Q: The target is a Myb-like domain-containing protein from rosids, possibly just one domain of it: MARGRSMRAPRMRWTSSLHAQFVHAVELLGGHERATPKSVLELMDVKDLTLAHVKSHLQMFRAHKTTEKPAASPGN

The starting nanobody, numbered sequentially along its chain, is: QVQLVESGGGLVQPGGSLRLSCAASGFTLRNYAASWVRQAPGEGFEWVSSIFPDGSIMDGDSAKGRFTTSRDDAKNTLYLQMSNLQPEDTGVYYCATLDLNSDSDAFDSWGQGTQVTVSS

Here is the predicted structure of the unmutated complex.
């Protein structure tokens, strides 16, 4: 558990490189529905990355997968 | 009553700036991850950026460093400062919250959206 840093929390930026590492880790773990935040964090092994960041990134990643597929896209 | 209300959208010329607001009521916004998501006509939703309880920010690829997300805890309000707007940024902008203490993979709350139109 990190110390409380709600006022001065360092800005975390998910660069394209970091996101690619995340996606690769998720794929190795069997996809976003099977991967867990703890397993992804351990596999990525990035020192500045916290469990909370990975958990929220994975939740956000899954939410975007659902949001990107509207039920009746008019597409054309 | 949990509610999110977006505002600040409008018509702006290319290269212009807008500041969107998302006022939360019925809950404490800081306790959630909060996201800006946008949708152009006929397209799916596109992630713009997120801010977490600890103040850390994740930007989506669509912002390309032009947008800044912030949160004012005293006003219980999320902001999106948009600069150098381009026609491709046109769409409805929503704020949404995600409960990091739940196992849910879906946003808990959505606002009604605010229209941003960059010079037609």
């Amino acid at each position: 558990m990190a110390r409380g840093r709600s006022m001065r929390a360092p800005r975390m930026r998910w660069t394209s490189s970091l996101h690619a590492q995340f996606v690769h880790a998720v794929e190795l773990l069997g996809g976003h529905e099977r991967a867990t935040p703890k397993s992804v964090l351990e596999l990525m092994d990035v020192k500045d990355l916290t469990l909370a960041h990975v958990k929220s990134h994975l939740q956000m990643f899954r939410a975007h997968k659902t949001t990107e597929k509207p039920a009746a896209s008019p597409g054309n | 009553q949990v509610q999110l209300v977006e505002s600040g959208g409008g018509l702006v010329q290319p290269g212009g700036s807008l500041r969107l607001s998302c006022a939360a009521s019925g809950f404490t916004l800081r306790n959630y991850a909060a996201s800006w998501v946008r949708q152009a006509p006929g397209e799916g939703f596109e992630w713009v950026s997120s801010i977490f309880p600890d103040g850390s920010i994740m930007d989506g690829d669509s912002a390309k460093g032009r947008f800044t997300t912030s949160r004012d805890d005293a006003k219980n309000t999320l902001y999106l400062q948009m600069s150098n707007l381009q026609p491709e940024d046109t769409g409805v902008y929503y704020c949404a919250t995600l409960d990091l203490n739940s196992d849910s993979d879906a946003f808990d709350s959505w606002g009604q959206g605010t229209q941003v139109t960059v010079s037609s």

A: Every structure and outcome here is a prediction, and none rests on a binding measurement.

Q: What happens with R30H, D59Y and L98N?

A: Binder L98, in CDR3, rests against target Q59 and M60. Binder D59 grazes target R13 and W14, and R30 has no stable contact. The modelled interface deteriorates, so the starting design remains the reference. No reliable pose emerges, though polar asparagine may be a poor neighbour for the target's methionine.

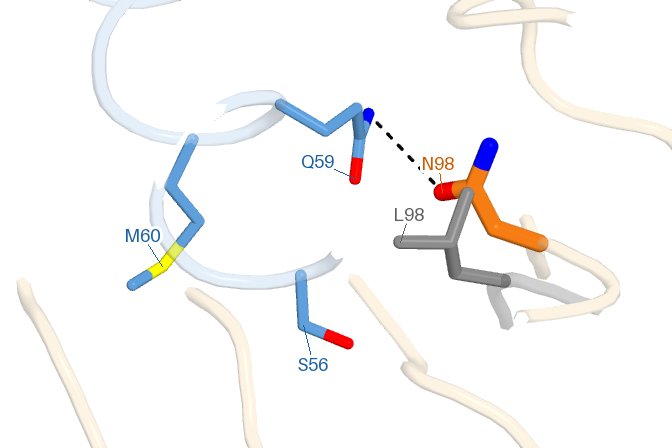
L98N beside target S56, Q59 and M60, with the old side chain gray, the new one orange and target residues blue. Throughout, dashed lines are the polar contacts of just the one model drawn; the text counts only contacts that most of the models share.

Q: What about F52Y, S102T and A106G?

A: In CDR2, F52 lies against target S56. In CDR3, S102 brushes target Q59, and A106 has no lasting partner. The modelled interface is essentially unchanged, and the reference stays. The mutant's placement is uncertain, so its contacts offer no explanation.

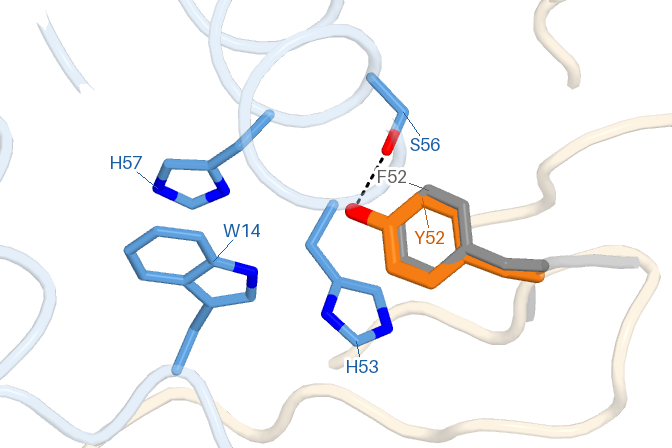
F52Y with target W14, H53, S56 and H57.

Q: And F52Y and A106G combined with L100T and D105S?

A: Binder L100 touches target S56 and makes a backbone hydrogen bond to target K55, while binder D105 forms a salt bridge with target R62. The modelled interface improves greatly, and this mutant becomes the reference.

The nanobody shifts. Its Y52 meets target S56, H57 and M60 and hydrogen-bonds to H57, its W47 gains target M60 and F61, and its I57 pairs backbones with target M12. Binder T100, S105 and G106 touch only lightly. Since F52Y and A106G bring no gain alongside S102T, the smaller residues at 100 and 105 may allow a pose that puts the tyrosine hydroxyl to use.

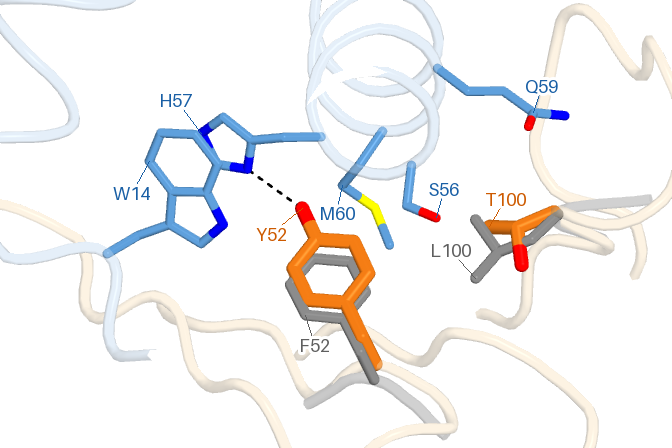
F52Y and L100T, with the binders superimposed, near target W14, S56, H57, Q59 and M60.

Q: How do S35N, S50Y, Y52N and F107L fare?

A: Besides Y52, these replace binder S35, which hydrogen-bonds to target H64, binder S50, which touches target M60, and binder F107, which covers target M60, A63 and H64. The modelled interface deteriorates sharply, leaving no dependable pose. Removing two aromatic rings while crowding position 50 probably spoils the fit around target M60.

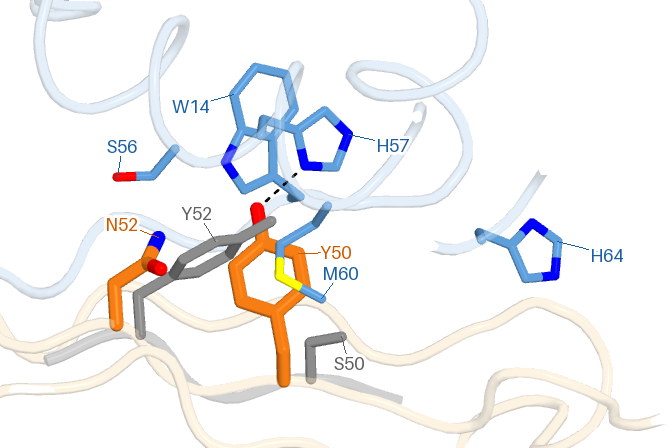
Y52N and S50Y among target W14, S56, H57, M60 and H64.

Q: What do I57W, S102T and D108V do?

A: Binder I57 pairs its backbone with target M12 and W14, binder S102 makes a backbone hydrogen bond to target Q59, and D108 has no regular contact. The modelled interface improves, making this the new reference.

Those bonds persist, and W57 also lies against target R11, M12 and R13, while binder V108 skims target P74. The broad indole ring covering the target's loop is the likeliest cause, although the mutations are not tested separately.

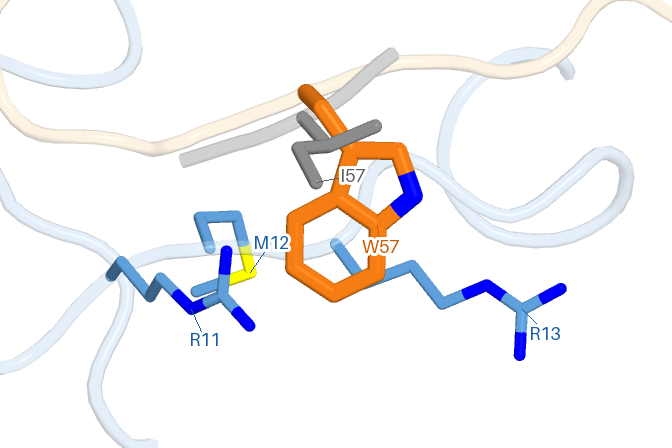
I57W alongside target R11, M12 and R13.

Q: What comes of S50A, Y52K, D54A and D103N?

A: Binder S50 and Y52 both touch target M60, with Y52 also bonding to target H57. Binder D54 grazes target R11 and H53, and D103 grazes target Q59. There is a large deterioration in the modelled interface, and the pose is unresolved. Lysine plausibly puts a charge where a flat ring fits better.

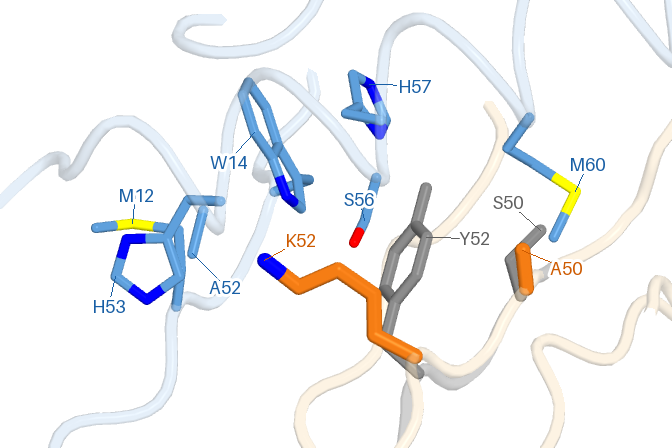
Y52K and S50A overlaid on the reference pose, with target M12, W14, A52, H53, S56, H57 and M60.

Q: And D54R, M58F and L98H?

A: Binder D54 is peripheral, but M58 sits against target W14, H19 and H57, and L98 against target Q59, M60 and A63. The modelled interface deteriorates badly. Binder F58 keeps the same partners and R54 stays marginal, but H98 loses target M60, and binder D99 and S104 lose their backbone bonds to target Q59. The more polar histidine may be unsettling CDR3.

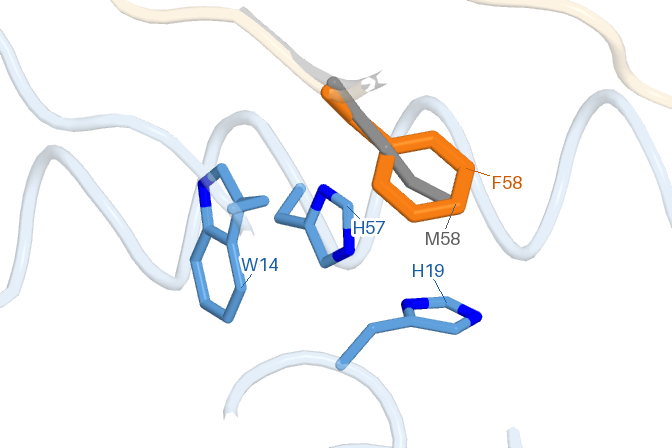
M58F next to target W14, H19 and H57.

Q: What about S56H, D103F, S104G and G106Y?

A: Binder S56 touches target M12 and hydrogen-bonds to its backbone. In CDR3, S104 makes a backbone bond to target Q59, while D103 and G106 brush target Q59 and A63, respectively. The modelled interface deteriorates severely. With no trustworthy pose, crowding by the three new rings is only a guess at the cause.

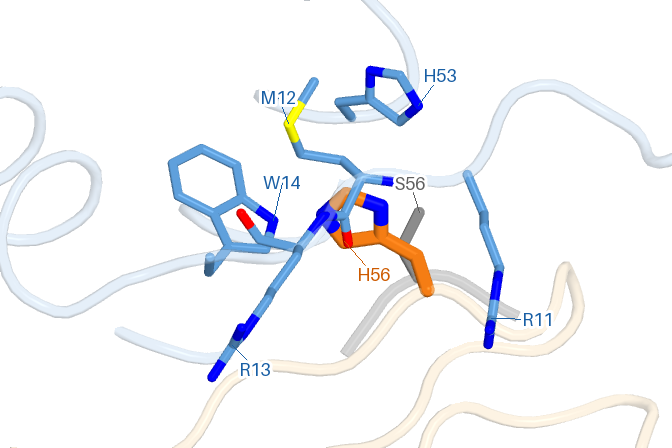
S56H overlaid on the reference pose, with target R11, M12, R13, W14 and H53.

Q: What if Y52F, W57I, T100L and V108D restore four starting residues?

A: Binder Y52 bonds to target H57, and W57 covers target R11 to R13. Binder T100 lightly touches target S56 and Q59, as V108 does target P74. The modelled interface deteriorates greatly, and the nanobody cannot be placed reliably. Losing both the hydroxyl and the indole is a plausible reason.

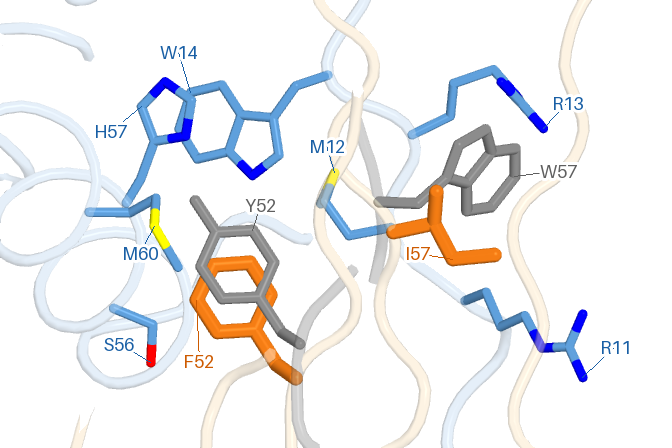
Y52F and W57I with target R11 to W14, S56, H57 and M60.

Q: How about S56I, W57N, L98T and S104A?

A: Binder S56 and W57 hold the loop around target M12, while binder L98 and S104 meet the helix around target Q59. A steep deterioration of the modelled interface follows, with no clear pose. Both patches may suffer, since isoleucine lacks serine's hydroxyl, and asparagine and threonine offer less nonpolar surface than the residues they replace.

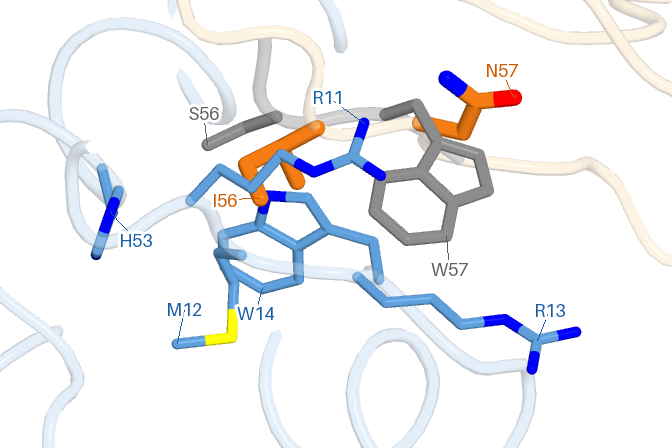
W57N and S56I overlaid on the reference pose, near target R11 to W14 and H53.

Q: And Y52F, W57I and T100L together with S105D?

A: The first three again alter residues facing the target's loop and helix, and binder S105 just reaches target A63 and T66. The modelled interface deteriorates heavily, and its geometry is uncertain. Restoring the aspartate that pairs with target R62 in the starting design does not appear to offset the other reversions.

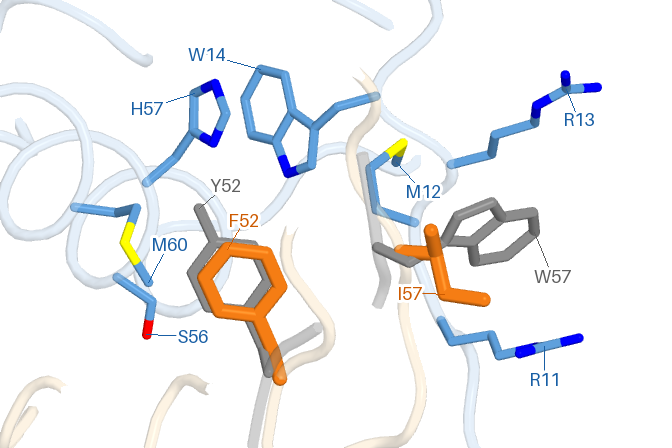
W57I and Y52F overlaid on the reference pose, with target R11 to W14, S56, H57 and M60.

Q: What follows from A33Y, S50V, S104H and S109H?

A: Binder A33, in CDR1, grazes target M60, which binder S50 touches more fully. Binder S104 bonds to target Q59, and S109 skims target P74. The modelled interface deteriorates by a wide margin.

Binder Y33 gains packing and a hydrogen bond to target Q59, and V50 keeps target M60. However, the bond from position 104 disappears, binder S35 and W47 lose their hydrogen bonds to target H64, and W47 leaves target H19. The added bulk seems to make new contacts at the expense of existing ones.

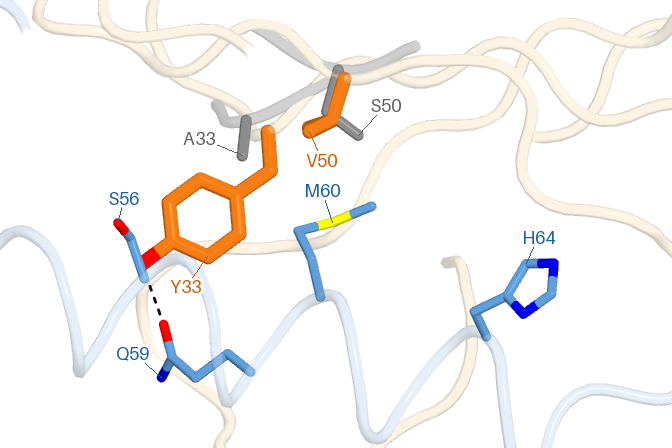
A33Y and S50V facing target S56, Q59, M60 and H64.

Q: What about L98F, D99Y, S105P and F107P, all in CDR3?

A: Binder L98 and F107 share target M60 and A63, D99 makes a backbone bond to target Q59, and S105 sits at the rim. Here the modelled interface deteriorates sharply.

Binder F98 trades target Q59 for H64, Y99 has no stable partner, and the prolines meet target T66 and T67. In the framework, F45 loses target T67, and W47 loses target H19 and H57. Two backbone-constraining prolines and a larger residue at 98 may reshape CDR3 enough to disturb its neighbours.

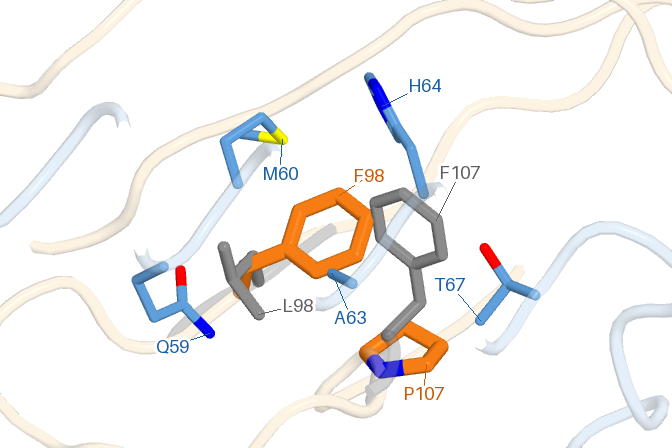
L98F and F107P along target Q59, M60, A63, H64 and T67.

Q: How do Y52L, W57R and G106L turn out?

A: Binder Y52 contacts target S56, H57 and M60, W57 covers target R11 to R13, and G106 brushes target A63. The modelled interface deteriorates drastically, without a settled pose. Both aromatic rings are gone, and the new arginine may be repelled by target R11 and R13.

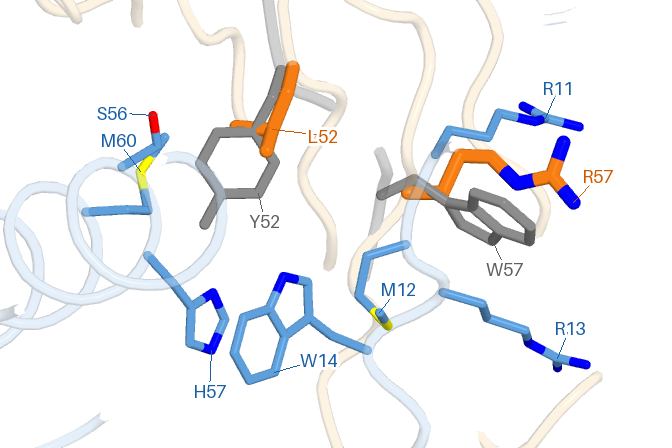
W57R and Y52L overlaid on the reference pose, beside target R11 to W14, S56, H57 and M60.

Q: And Y52F, W57I and T100L on their own?

A: As before, binder Y52 bonds to target H57, W57 pairs with the target's loop, and T100 grazes its helix. The modelled interface deteriorates greatly.

Binder F52 keeps target S56 and M60 but loses H57, I57 loses steady contact, and L100 presses on target S56 and Q59. Binder W47 also loses target H57, M60 and F61. These three reversions suffice without a change at 105 or 108, which suggests that this group helps seat CDR2 and the framework.

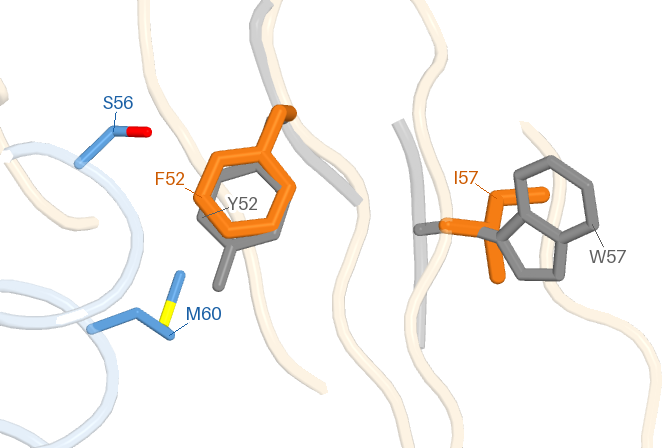
Y52F and W57I, with the binders superimposed, near target S56 and M60.

Q: What is the effect of D54S, S56R and L98I?

A: Binder D54 lightly touches target R11 and H53, binder S56 bonds to target M12, and L98 rests on target Q59, M60 and A63. The modelled interface deteriorates severely, and no convincing pose shows why. Arginine may suit the positively charged target loop poorly, and isoleucine's branching near the backbone may fit less well than leucine's shape.

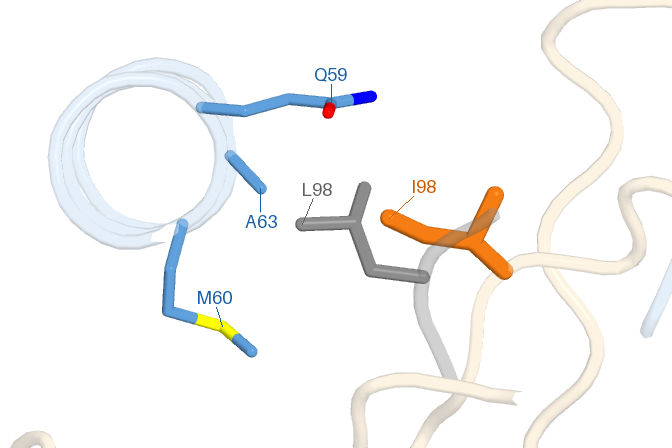
L98I overlaid on the reference pose, with target Q59, M60 and A63.

Q: What about A34Y, S56T, W57M and S104F?

A: Binder A34 grazes target M60, binder S56 and W57 hold the target's loop, and S104 bonds to target Q59. The modelled interface deteriorates, though less steeply than in the previous mutant.

Binder M57 and F104 keep their backbone bonds, Y34 stays marginal, and S105 gains target R62. However, the tryptophan's packing is gone, T56 touches target M12 without a hydrogen bond, and L98 loses target A63. The surviving backbone pairing may limit the damage.

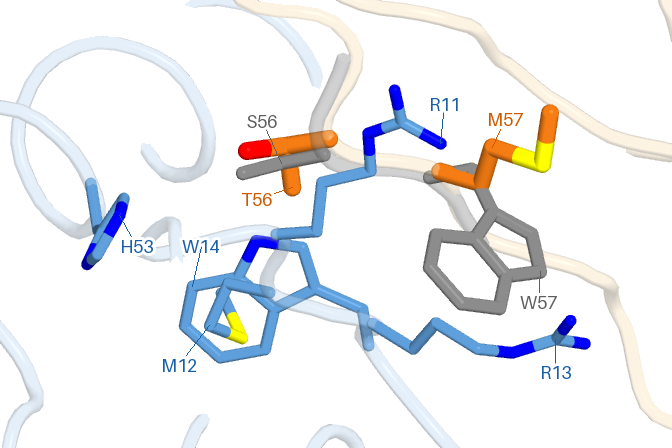
W57M and S56T by target R11 to W14 and H53.

Q: And G55I, S56T, D59F and G106T?

A: Binder G55 makes a backbone bond to target R11, and binder S56 bonds to target M12. Binder D59 skims target R13 and W14, and G106 skims target A63. The modelled interface deteriorates greatly.

The nanobody moves, bringing its F59 onto target W14, H19 and H57, its T56 onto target A9, its D61 onto target S16 and its S105 onto target R62. Binder I55 has no stable contact, and W57 loses its backbone pairing. Because that pairing survives S56T in the previous mutant, bulk at 55 or 59 is the likelier cause.

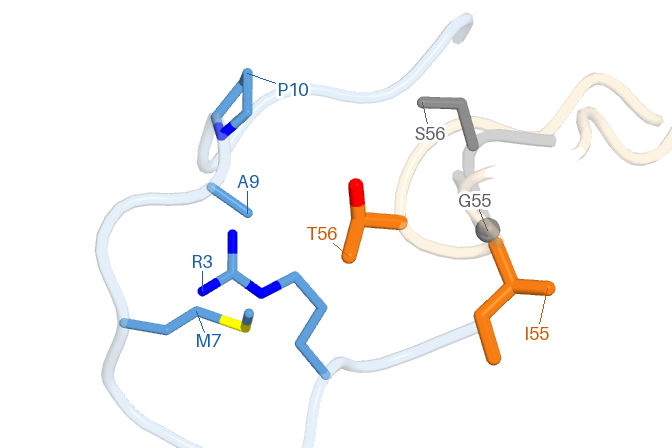
S56T and G55I, with the binders superimposed, near target R3, M7, A9 and P10.

Q: Which design comes out best overall?

A: It is the reference carrying F52Y, L100T, D105S and A106G, followed by I57W, S102T and D108V. Its modelled interface is greatly improved over the start and is predicted with confidence.

Its sequence is: QVQLVESGGGLVQPGGSLRLSCAASGFTLRNYAASWVRQAPGEGFEWVSSIYPDGSWMDGDSAKGRFTTSRDDAKNTLYLQMSNLQPEDTGVYYCATLDTNTDSSGFVSWGQGTQVTVSS

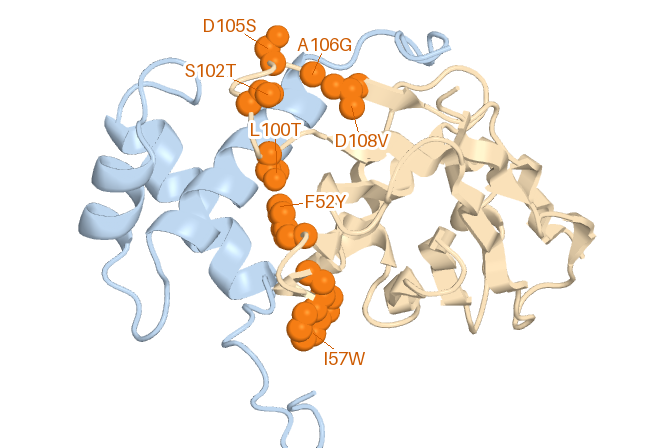
The final complex, with the target pale blue, the binder pale orange and side chains that differ from the start as orange spheres.

Q: What does this target want from a binder?

A: The mutations come in groups, so preferences at single positions are inferences. Along the target's R11 to W14 loop, the predictions favor backbone pairing with CDR2, with glycine at binder position 55, a small hydrogen-bonding serine at 56 and a broad tryptophan at 57. Nearby, they favor tyrosine at 52, which packs against target H57 and hydrogen-bonds to it, and a nonpolar residue such as methionine at 58.

Around target M60, A63 and H64, they favor the binder's hydrophobic W47, L98 and F107, with small serines at 35 and 50. The CDR3 backbone at 99, 102 and 104 bonds to target Q59, and compact residues at 100, 105 and 106 accompany the preferred pose. Framework F45 and W110 cover target T67, though, like W47, they are never varied.

The predictions argue against removing the rings at 52 and 57, placing positive charge beside the target's arginines, replacing L98 or putting prolines in CDR3. They also disfavor enlarging the small residues at the interface, where an added contact can come with the loss of established hydrogen bonds.